Minibinder designs against a bacterial V-type ATPase F subunit

The starting design was an 86-residue, three-helix minibinder, modelled against the F subunit of a bacterial vacuolar H+-transporting two-sector ATPase. All structures and binding effects described here were computed, not measured.

Target sequence: MKVLVIGHPEAVLGFSLTGVRGQAASTAEEVNQALDDALASKETGIILVTQDVAGLIQPRMDDLKLHSTIPLVVEIPSPAGVSADQPSLGEIVLRAIGIKL

Starting design: MSVKIVFKTLYAILEEYLKRISKERLKKAGEEDRKKVRKKAIEQLELIEELYEEVKEGLKDKPDISDKISLLIKAVKIALEFLRKN

Computed backbone of the complex, before any changes:
């Protein structure tokens, strides 16, 4: 499965350290071009788009998030929008258990 | 610093999807609709698990972070086990 990160340079850089390919983008046109390329290639299984640029093309992002199964299109926090709260691994495990509904 | 952003991003993805899945399951009353929501949730979490395994492998030289990602993977597997049985 191939993964692509689109948007904020800090997110692109961070994921590049894990071997995940990325494309920095800051305008609606750049984001749309990156999406067009990734969707046309059919090799990408997950596209991660930082929220700062997803907002520039929100109608398209909303459509892709709803209708695309492969690739899975995911809005991720931009580095500037990261929560001040520290992540709690215990809490996420409890939340996973809580979906037992 | 950049590696911390990656972990926080993976955490945020899972938190978002667990919330969405719980909310969508509560909305659906019909048996066929509940089956569709469950199938979609399983597919989404399976892709998320694949992402997490790939990122973990790419960070195997950094055990502090890769160990934390392993706990996220465990949380995904717990959710999948429940969804596959219910």
């Amino acid at each position: 499965m191939k993964v692509l990160v689109i948007g904020h340079p800090e997110a692109v850089l961070g994921f590049s350290l894990t071997g995940v390919r990325g494309q920095a983008a800051s305008t609606a046109e750049e984001v749309n071009q990156a999406l067009d390329d990734a969707l046309a290639s059919k090799e990408t299984g997950i596209i991660l788009v930082t929220q700062d640029v997803a907002g520039l093309i929100q109608p398209r992002m909303d459509d892709l998030k709803l209708h695309s199964t492969i690739p899975l299109v995911v809005e991720i926090p931009s580095p500037a929008g990261v929560s001040a709260d520290q992540p709690s691994l215990g809490e996420i495990v409890l939340r996973a258990i809580g979906i037992k509904l | 610093m950049s590696v911390k952003i990656v972990f926080k991003t993976l955490y945020a993805i899972l938190e978002e999807y667990l919330k969405r899945i719980s909310k969508e399951r509560l909305k659906k009353a019909g048996e066929e609709d509940r089956k569709k929501v469950r199938k979609k949730a399983i597919e989404q979490l399976e892709l998320i698990e694949e992402l997490y395994e790939e990122v973990k492998e790419g960070l195997k030289d950094k055990p502090d972070i890769s160990d934390k990602i392993s706990l996220l993977i465990k949380a995904v597997k717990i959710a999948l086990e429940f969804l596959r049985k219910n």

Binder helix 1 made the most extensive contact, lying against target F15, I76, P77, P87 and I92, with a salt bridge from binder E15 to target R95. Helix 2 covered target V3, T18, I46 and L72, while helix 3 rested on target L89, V93 and I97. Each design was compared with the parent sequence, meaning the best one so far. Changes always refer to binder residues.

Design 1. G58A and S66A gave a large predicted loss. In the starting design, G58 in helix 2 only grazed target L17 and T18, and S66 in helix 3 had no stable contact. The variant could not be placed confidently on the target, a result these sparse contacts did not explain.

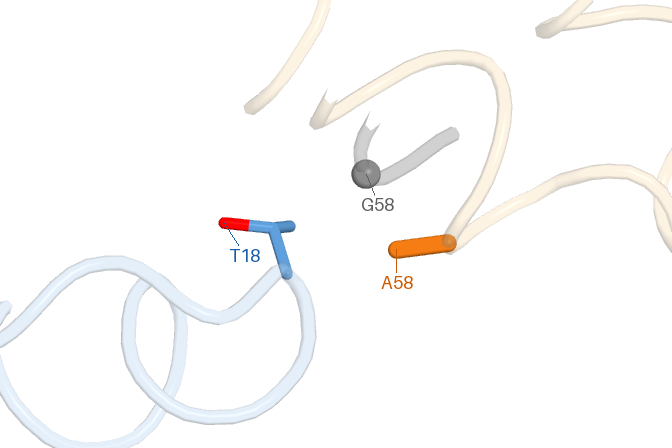
G58A near target T18, with the old side chain in gray, the new one in orange and target residues in blue. Here and below, any dashes link polar atoms that lie close in one sampled model; the text goes by what most predictions agree on, which may be fewer bonds.

Design 2. S2L with L83E was strongly disfavored by the calculation. S2, ahead of helix 1, had brushed target L13, G14 and L17, and L83 in helix 3 had brushed target I99. No reliable pose emerged. A charge beside that isoleucine may have been costly, but the two changes were not separated.

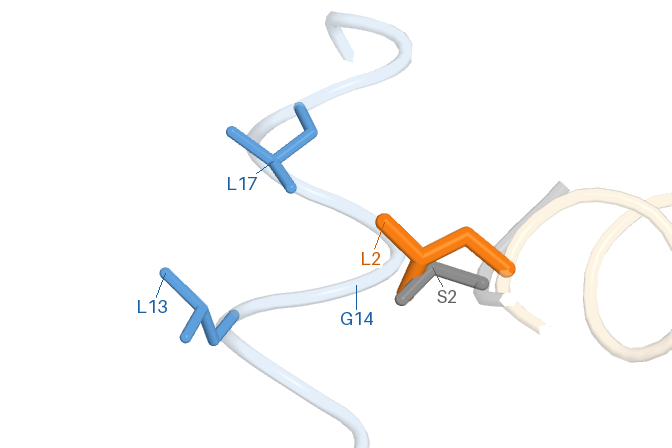
S2L with target L13, G14 and L17.

Design 3. F7W, A12G, S22A and I78A underperformed badly in silico, leaving no trustworthy binding mode. F7 had packed against target P87 and L89, A12 against target P77, and I78 against target A96 and I97, while S22 scarcely reached target I99. Trimming positions 12 and 78 plausibly removed useful nonpolar surface, and glycine also tends to destabilize helices.

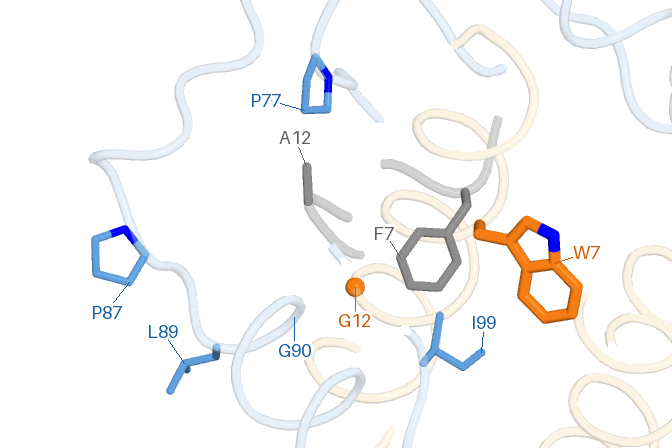
F7W and A12G with target P77, P87, L89, G90 and I99.

Design 4. I5Y and A12F, both in helix 1, produced a large predicted gain. I5 had rested on target E10, whereas Y5 packed against target A11, F15, S78, P79 and V82 and hydrogen-bonded to the backbone of target P77. F12 kept the alanine's contact with target P77 and added I76. The rings probably covered this proline-rich stretch better than the smaller side chains, outweighing contacts lost by binder F7 and L10. This became the parent sequence.

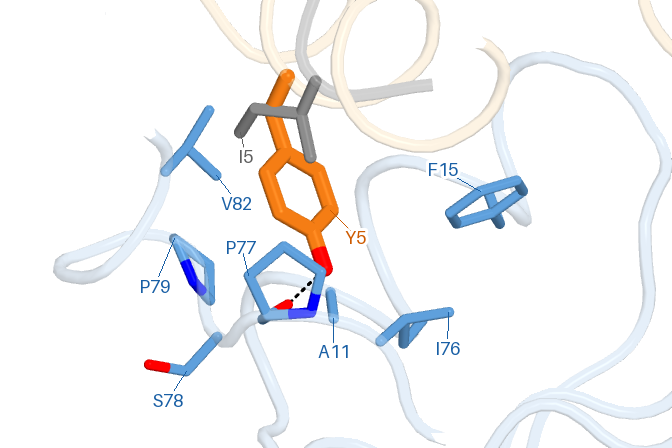
I5Y with target A11, F15, I76, P77, S78, P79 and V82.

Design 5. A large predicted loss followed R20H and R25M. R20 in helix 1 had hydrogen-bonded to the backbone of target K65 and V73, and R25 had lain against target I99 and K100. The new complex could not be modelled with confidence. Histidine may have been too short to replace arginine's backbone bonds, although its effect was not isolated.

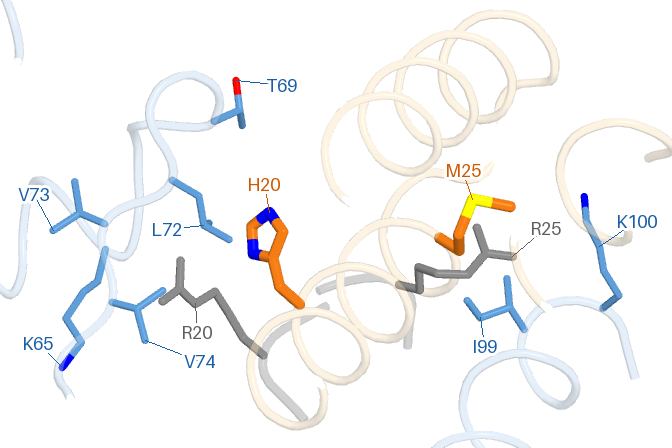
R20H and R25M with target K65, T69, L72, V73, V74, I99 and K100.

Design 6. The calculation strongly disfavored L18Y, L47Y, V55Y and A75E, finding no dependable pose. L18 had contacted target R95 and A96, L47 target M1, G45 and I46, and V55 target T18. A75 had sat loosely by target L89, I92 and V93. The tyrosines may have crowded sites suited to aliphatic residues, and the glutamate would have faced a hydrophobic patch.

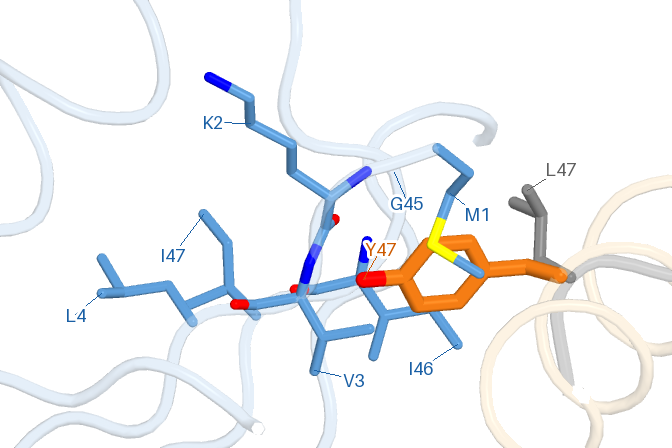
L47Y, with the variant laid onto the earlier design's pose, beside target M1, K2, V3, L4, G45, I46 and I47.

Design 7. L10N and R34G fell far below the parent sequence in silico. L10 had only skimmed target F15, R34 had no persistent contact, and the variant had no convincing pose. Asparagine and glycine are both poor helix formers, so the cost may have been to the binder's own fold.

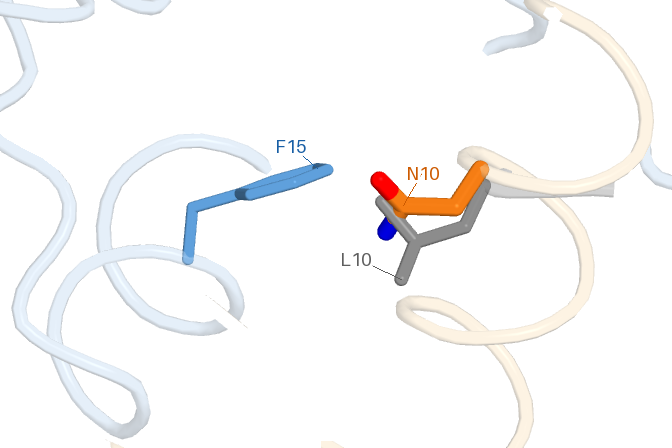
L10N beside target F15.

Design 8. K8P, Y11M, R25L and R84E led to a large predicted loss and no credible placement. The K8 backbone had hydrogen-bonded to target Q86, and Y11 had bonded to the backbone of target P87 and S88. R25 had touched target I99 and K100, while R84 had no regular partner. Proline was a plausible cause, since it lacks a backbone NH and can distort a helix.

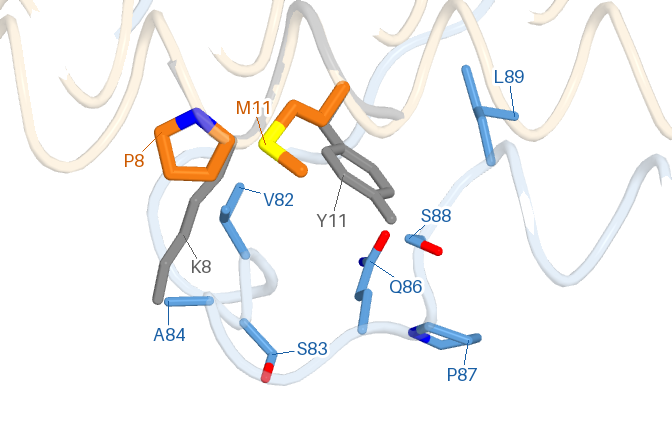
Y11M and K8P with target V82, S83, A84, Q86, P87, S88 and L89.

Design 9. Y5L, V6M, F12D and E50K underperformed by a wide margin in silico. L5 held only target P79 and V82, losing the rest of the tyrosine's packing and its hydrogen bond. D12 kept target P77 but lost I76, M6 kept target F15 but lost G14, and K50 stayed on target M1. Removing both rings probably undid the benefit seen in design 4.

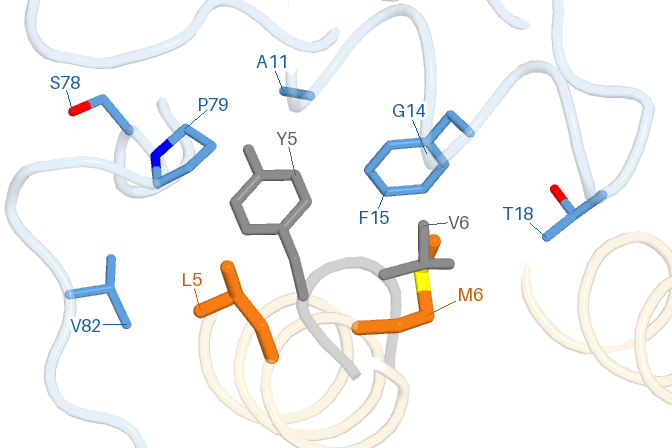
Y5L and V6M with target A11, G14, F15, T18, S78, P79 and V82.

Design 10. Y17M, R25Y, Q44H and L47V were about neutral in the calculation and were not kept. M17 contacted target L72 as the tyrosine had, and V47 traded target G45 for L72. Y25 lost target I99 and K100, and H44 lost the glutamine's bonds to the backbone of target S68 and T69. Those contacts appeared dispensable in this combination.

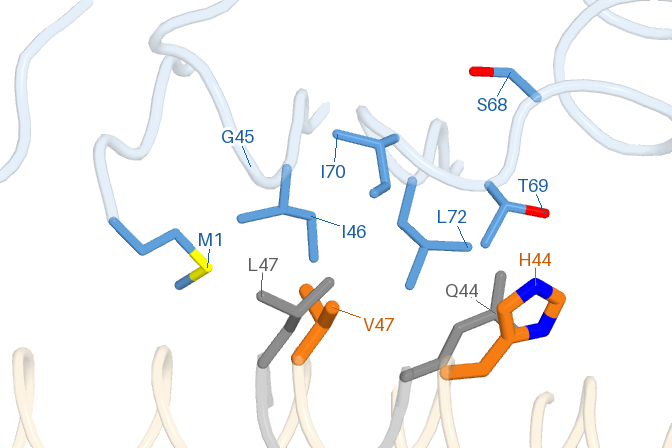
L47V and Q44H with target M1, G45, I46, S68, T69, I70 and L72.

Design 11. E15D, R34K, E54Q and N86Q were favored by the calculation. D15 stayed against target P87 and formed a salt bridge with target R95, which E15 had made in the starting design but not in the parent sequence. Q54 in helix 2 exchanged packing on target V20 for a hydrogen bond to the backbone of target M1. Binder Q86 newly reached target K100, while position 34 still had no stable contact. The added polar interactions may have helped, and all four changes were carried forward.

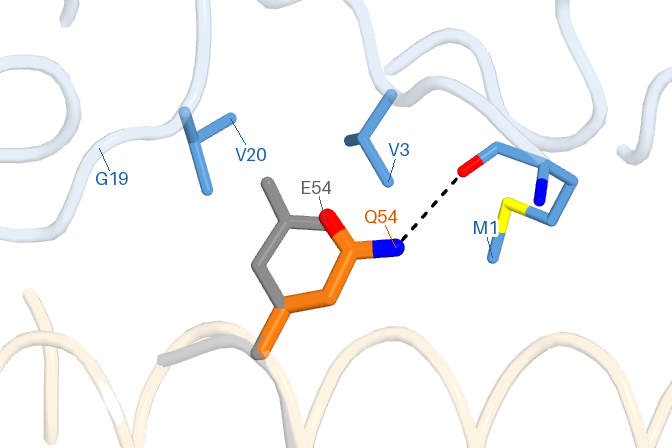
E54Q with target M1, V3, G19 and V20.

Design 12. The predicted loss from I13Q, D15Y, L18V and E50F was large. Q13 touched target V74 in place of L48 and I76, putting a polar group on a hydrophobic sheet. Y15 gained packing but gave up the salt bridge to target R95, and V18 no longer reached target I99. F50 added target V3 but lost a hydrogen bond to the backbone of target M1. The extra aromatic contact apparently did not compensate.

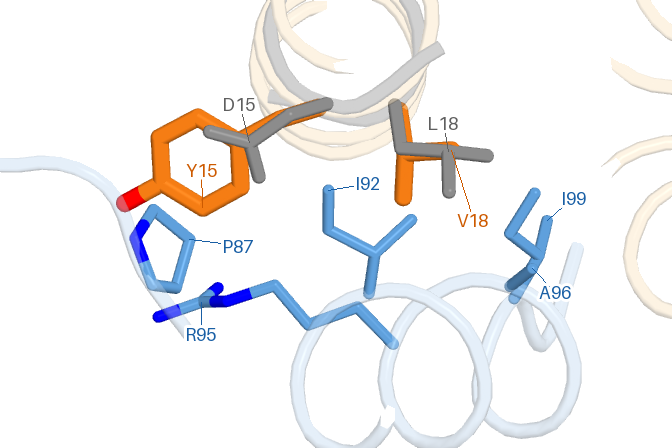
L18V and D15Y with target P87, I92, R95, A96 and I99.

Design 13. I13M and L18I performed about as well as the parent sequence in silico, and it stayed in place. M13 retained target L48 and swapped I76 for V74. I18 retained target R95 and A96 and swapped I99 for I92. Both helix 1 sites seemed to accept another aliphatic side chain of similar size.

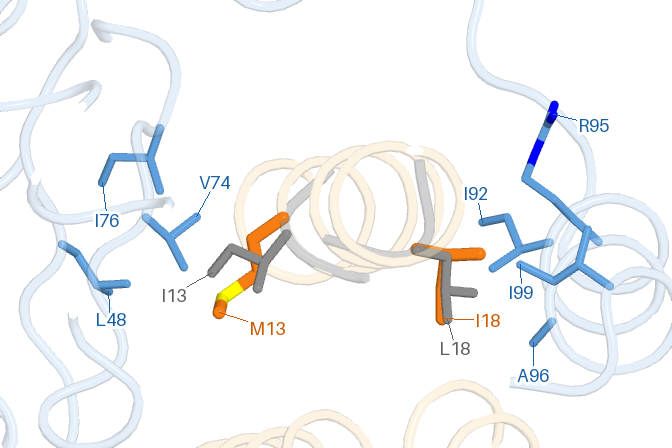
L18I and I13M with target L48, V74, I76, I92, R95, A96 and I99.

Design 14. Y11M with G58A outperformed the parent sequence in silico and replaced it. M11 kept target Q86 and I92 and exchanged P87 for L89, perhaps because a flexible nonpolar chain suited that hydrophobic surface. A58 packed on target T18, which glycine had hardly reached, and may also have steadied helix 2. Each change had appeared in a losing design (8 and 1, respectively), so those outcomes probably reflected the accompanying changes or the different parent sequence.

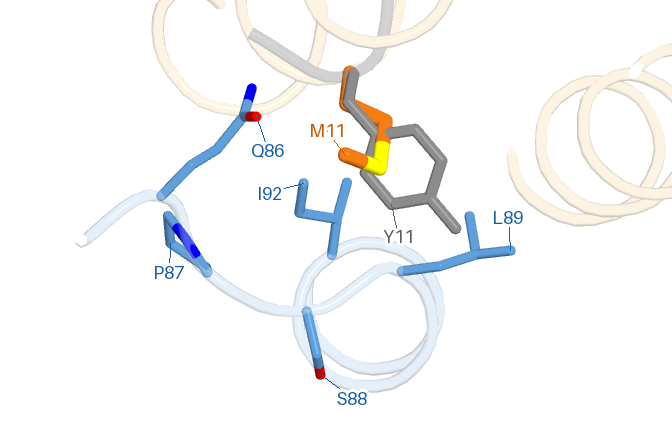
Y11M with target Q86, P87, S88, L89 and I92.

Design 15. Y5Q and E50M gave a predicted loss. Q5 hydrogen-bonded to the backbone of target P79 instead of P77 and kept target V82, but lost the packing on target A11, F15, S78 and P79. M50 touched target M1 as before. Together with design 9, this suggested that neither a polar group nor an aliphatic chain replaced the tyrosine ring.

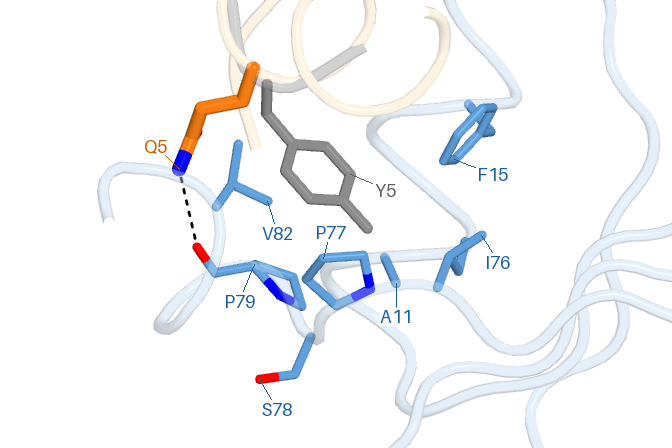
Y5Q with target A11, F15, I76, P77, S78, P79 and V82.

Design 16. T9S and L45Y were heavily disfavored by the calculation. S9 contacted target F15 and I76 just as threonine had, and neither residue at position 45 in helix 2 engaged the target consistently. Binder R20 lost its bond to the backbone of target V73, among other shifts, but the direct contacts offered little explanation.

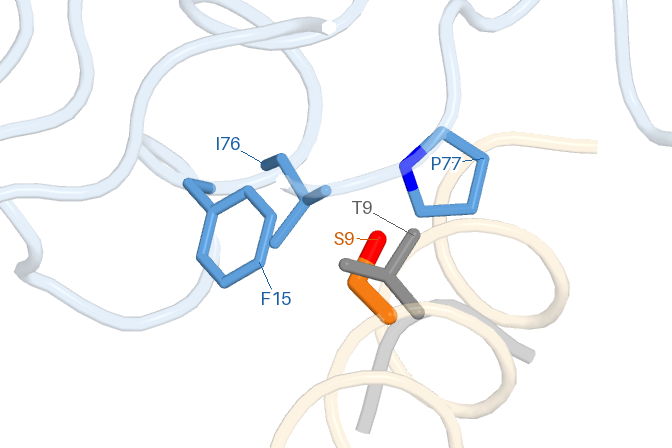
T9S with target F15, I76 and P77.

Design 17. K8R, L10V, A58L and L71I brought a large predicted loss. R8 packed on target V82 and Q86 without the earlier backbone hydrogen bond, and V10 lost the faint contact with target F15. L58 stayed on target T18, and I71 settled against target L89. Binder R25 and Q54 lost bonds to the backbone of target L101 and G19, respectively. Extra bulk at position 58 may have shifted the helices, but no single cause was established.

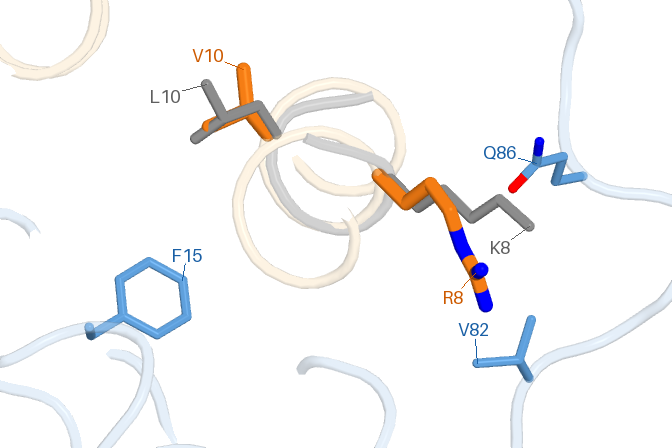
K8R and L10V with target F15, V82 and Q86.

Design 18. T9S with A75I left the predicted binding essentially unchanged and was not adopted. S9 again kept target F15 and I76, while I75 in helix 3 added target I92 to the alanine's contact with V93. This pointed to L45Y as the likelier problem in design 16, unless A75I was masking a cost of the serine.

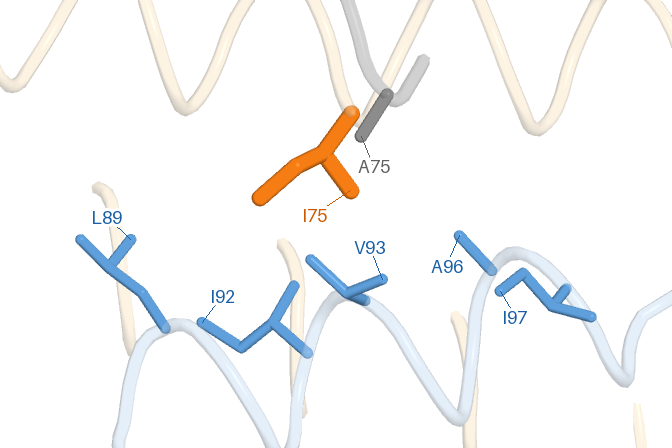
A75I with target L89, I92, V93, A96 and I97.

The best sequence overall was design 14, which carried I5Y, Y11M, A12F, E15D, R34K, E54Q, G58A and N86Q. It far outperformed the starting design in silico, and its interface was predicted with confidence.

Final design: MSVKYVFKTLMFILDEYLKRISKERLKKAGEEDKKKVRKKAIEQLELIEELYEQVKEALKDKPDISDKISLLIKAVKIALEFLRKQ

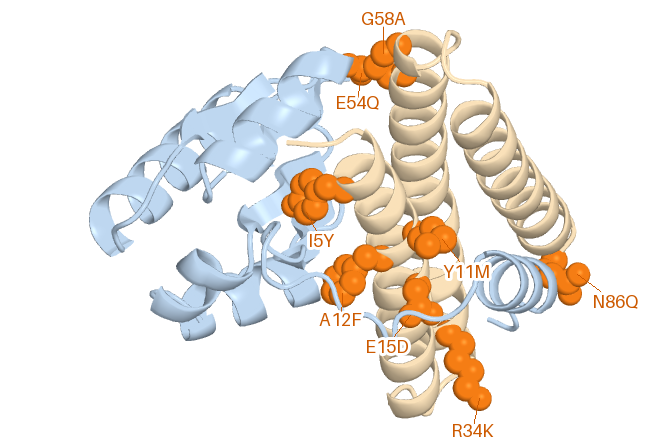
The whole final complex, with the target in pale blue, the binder in pale orange and the side chains that differ from the start as orange spheres.

The predictions favored an interface led by helix 1, with a tyrosine at position 5 between target F15 and the P77–V82 loop and a phenylalanine at 12 over target I76 and P77. Medium-sized nonpolar side chains suited position 11 against target L89 and I92, position 13 against target L48, and position 18 against target A96. The favored polar arrangement included aspartate at 15 facing target R95, along with K8, R20 and Q54 bonding to the target. Helix 2 was best served by aliphatic residues at 47 and 51 against target I46 and an alanine at 58 by target T18. In helix 3, either alanine or isoleucine at 75 fitted against target V93.

The calculations argued against removing the rings at 5 and 12, placing polar or charged groups on hydrophobic patches, crowding aliphatic sites with larger residues, and introducing proline or glycine into helices. Because changes were always made in groups, these preferences remained inferences about predicted binding.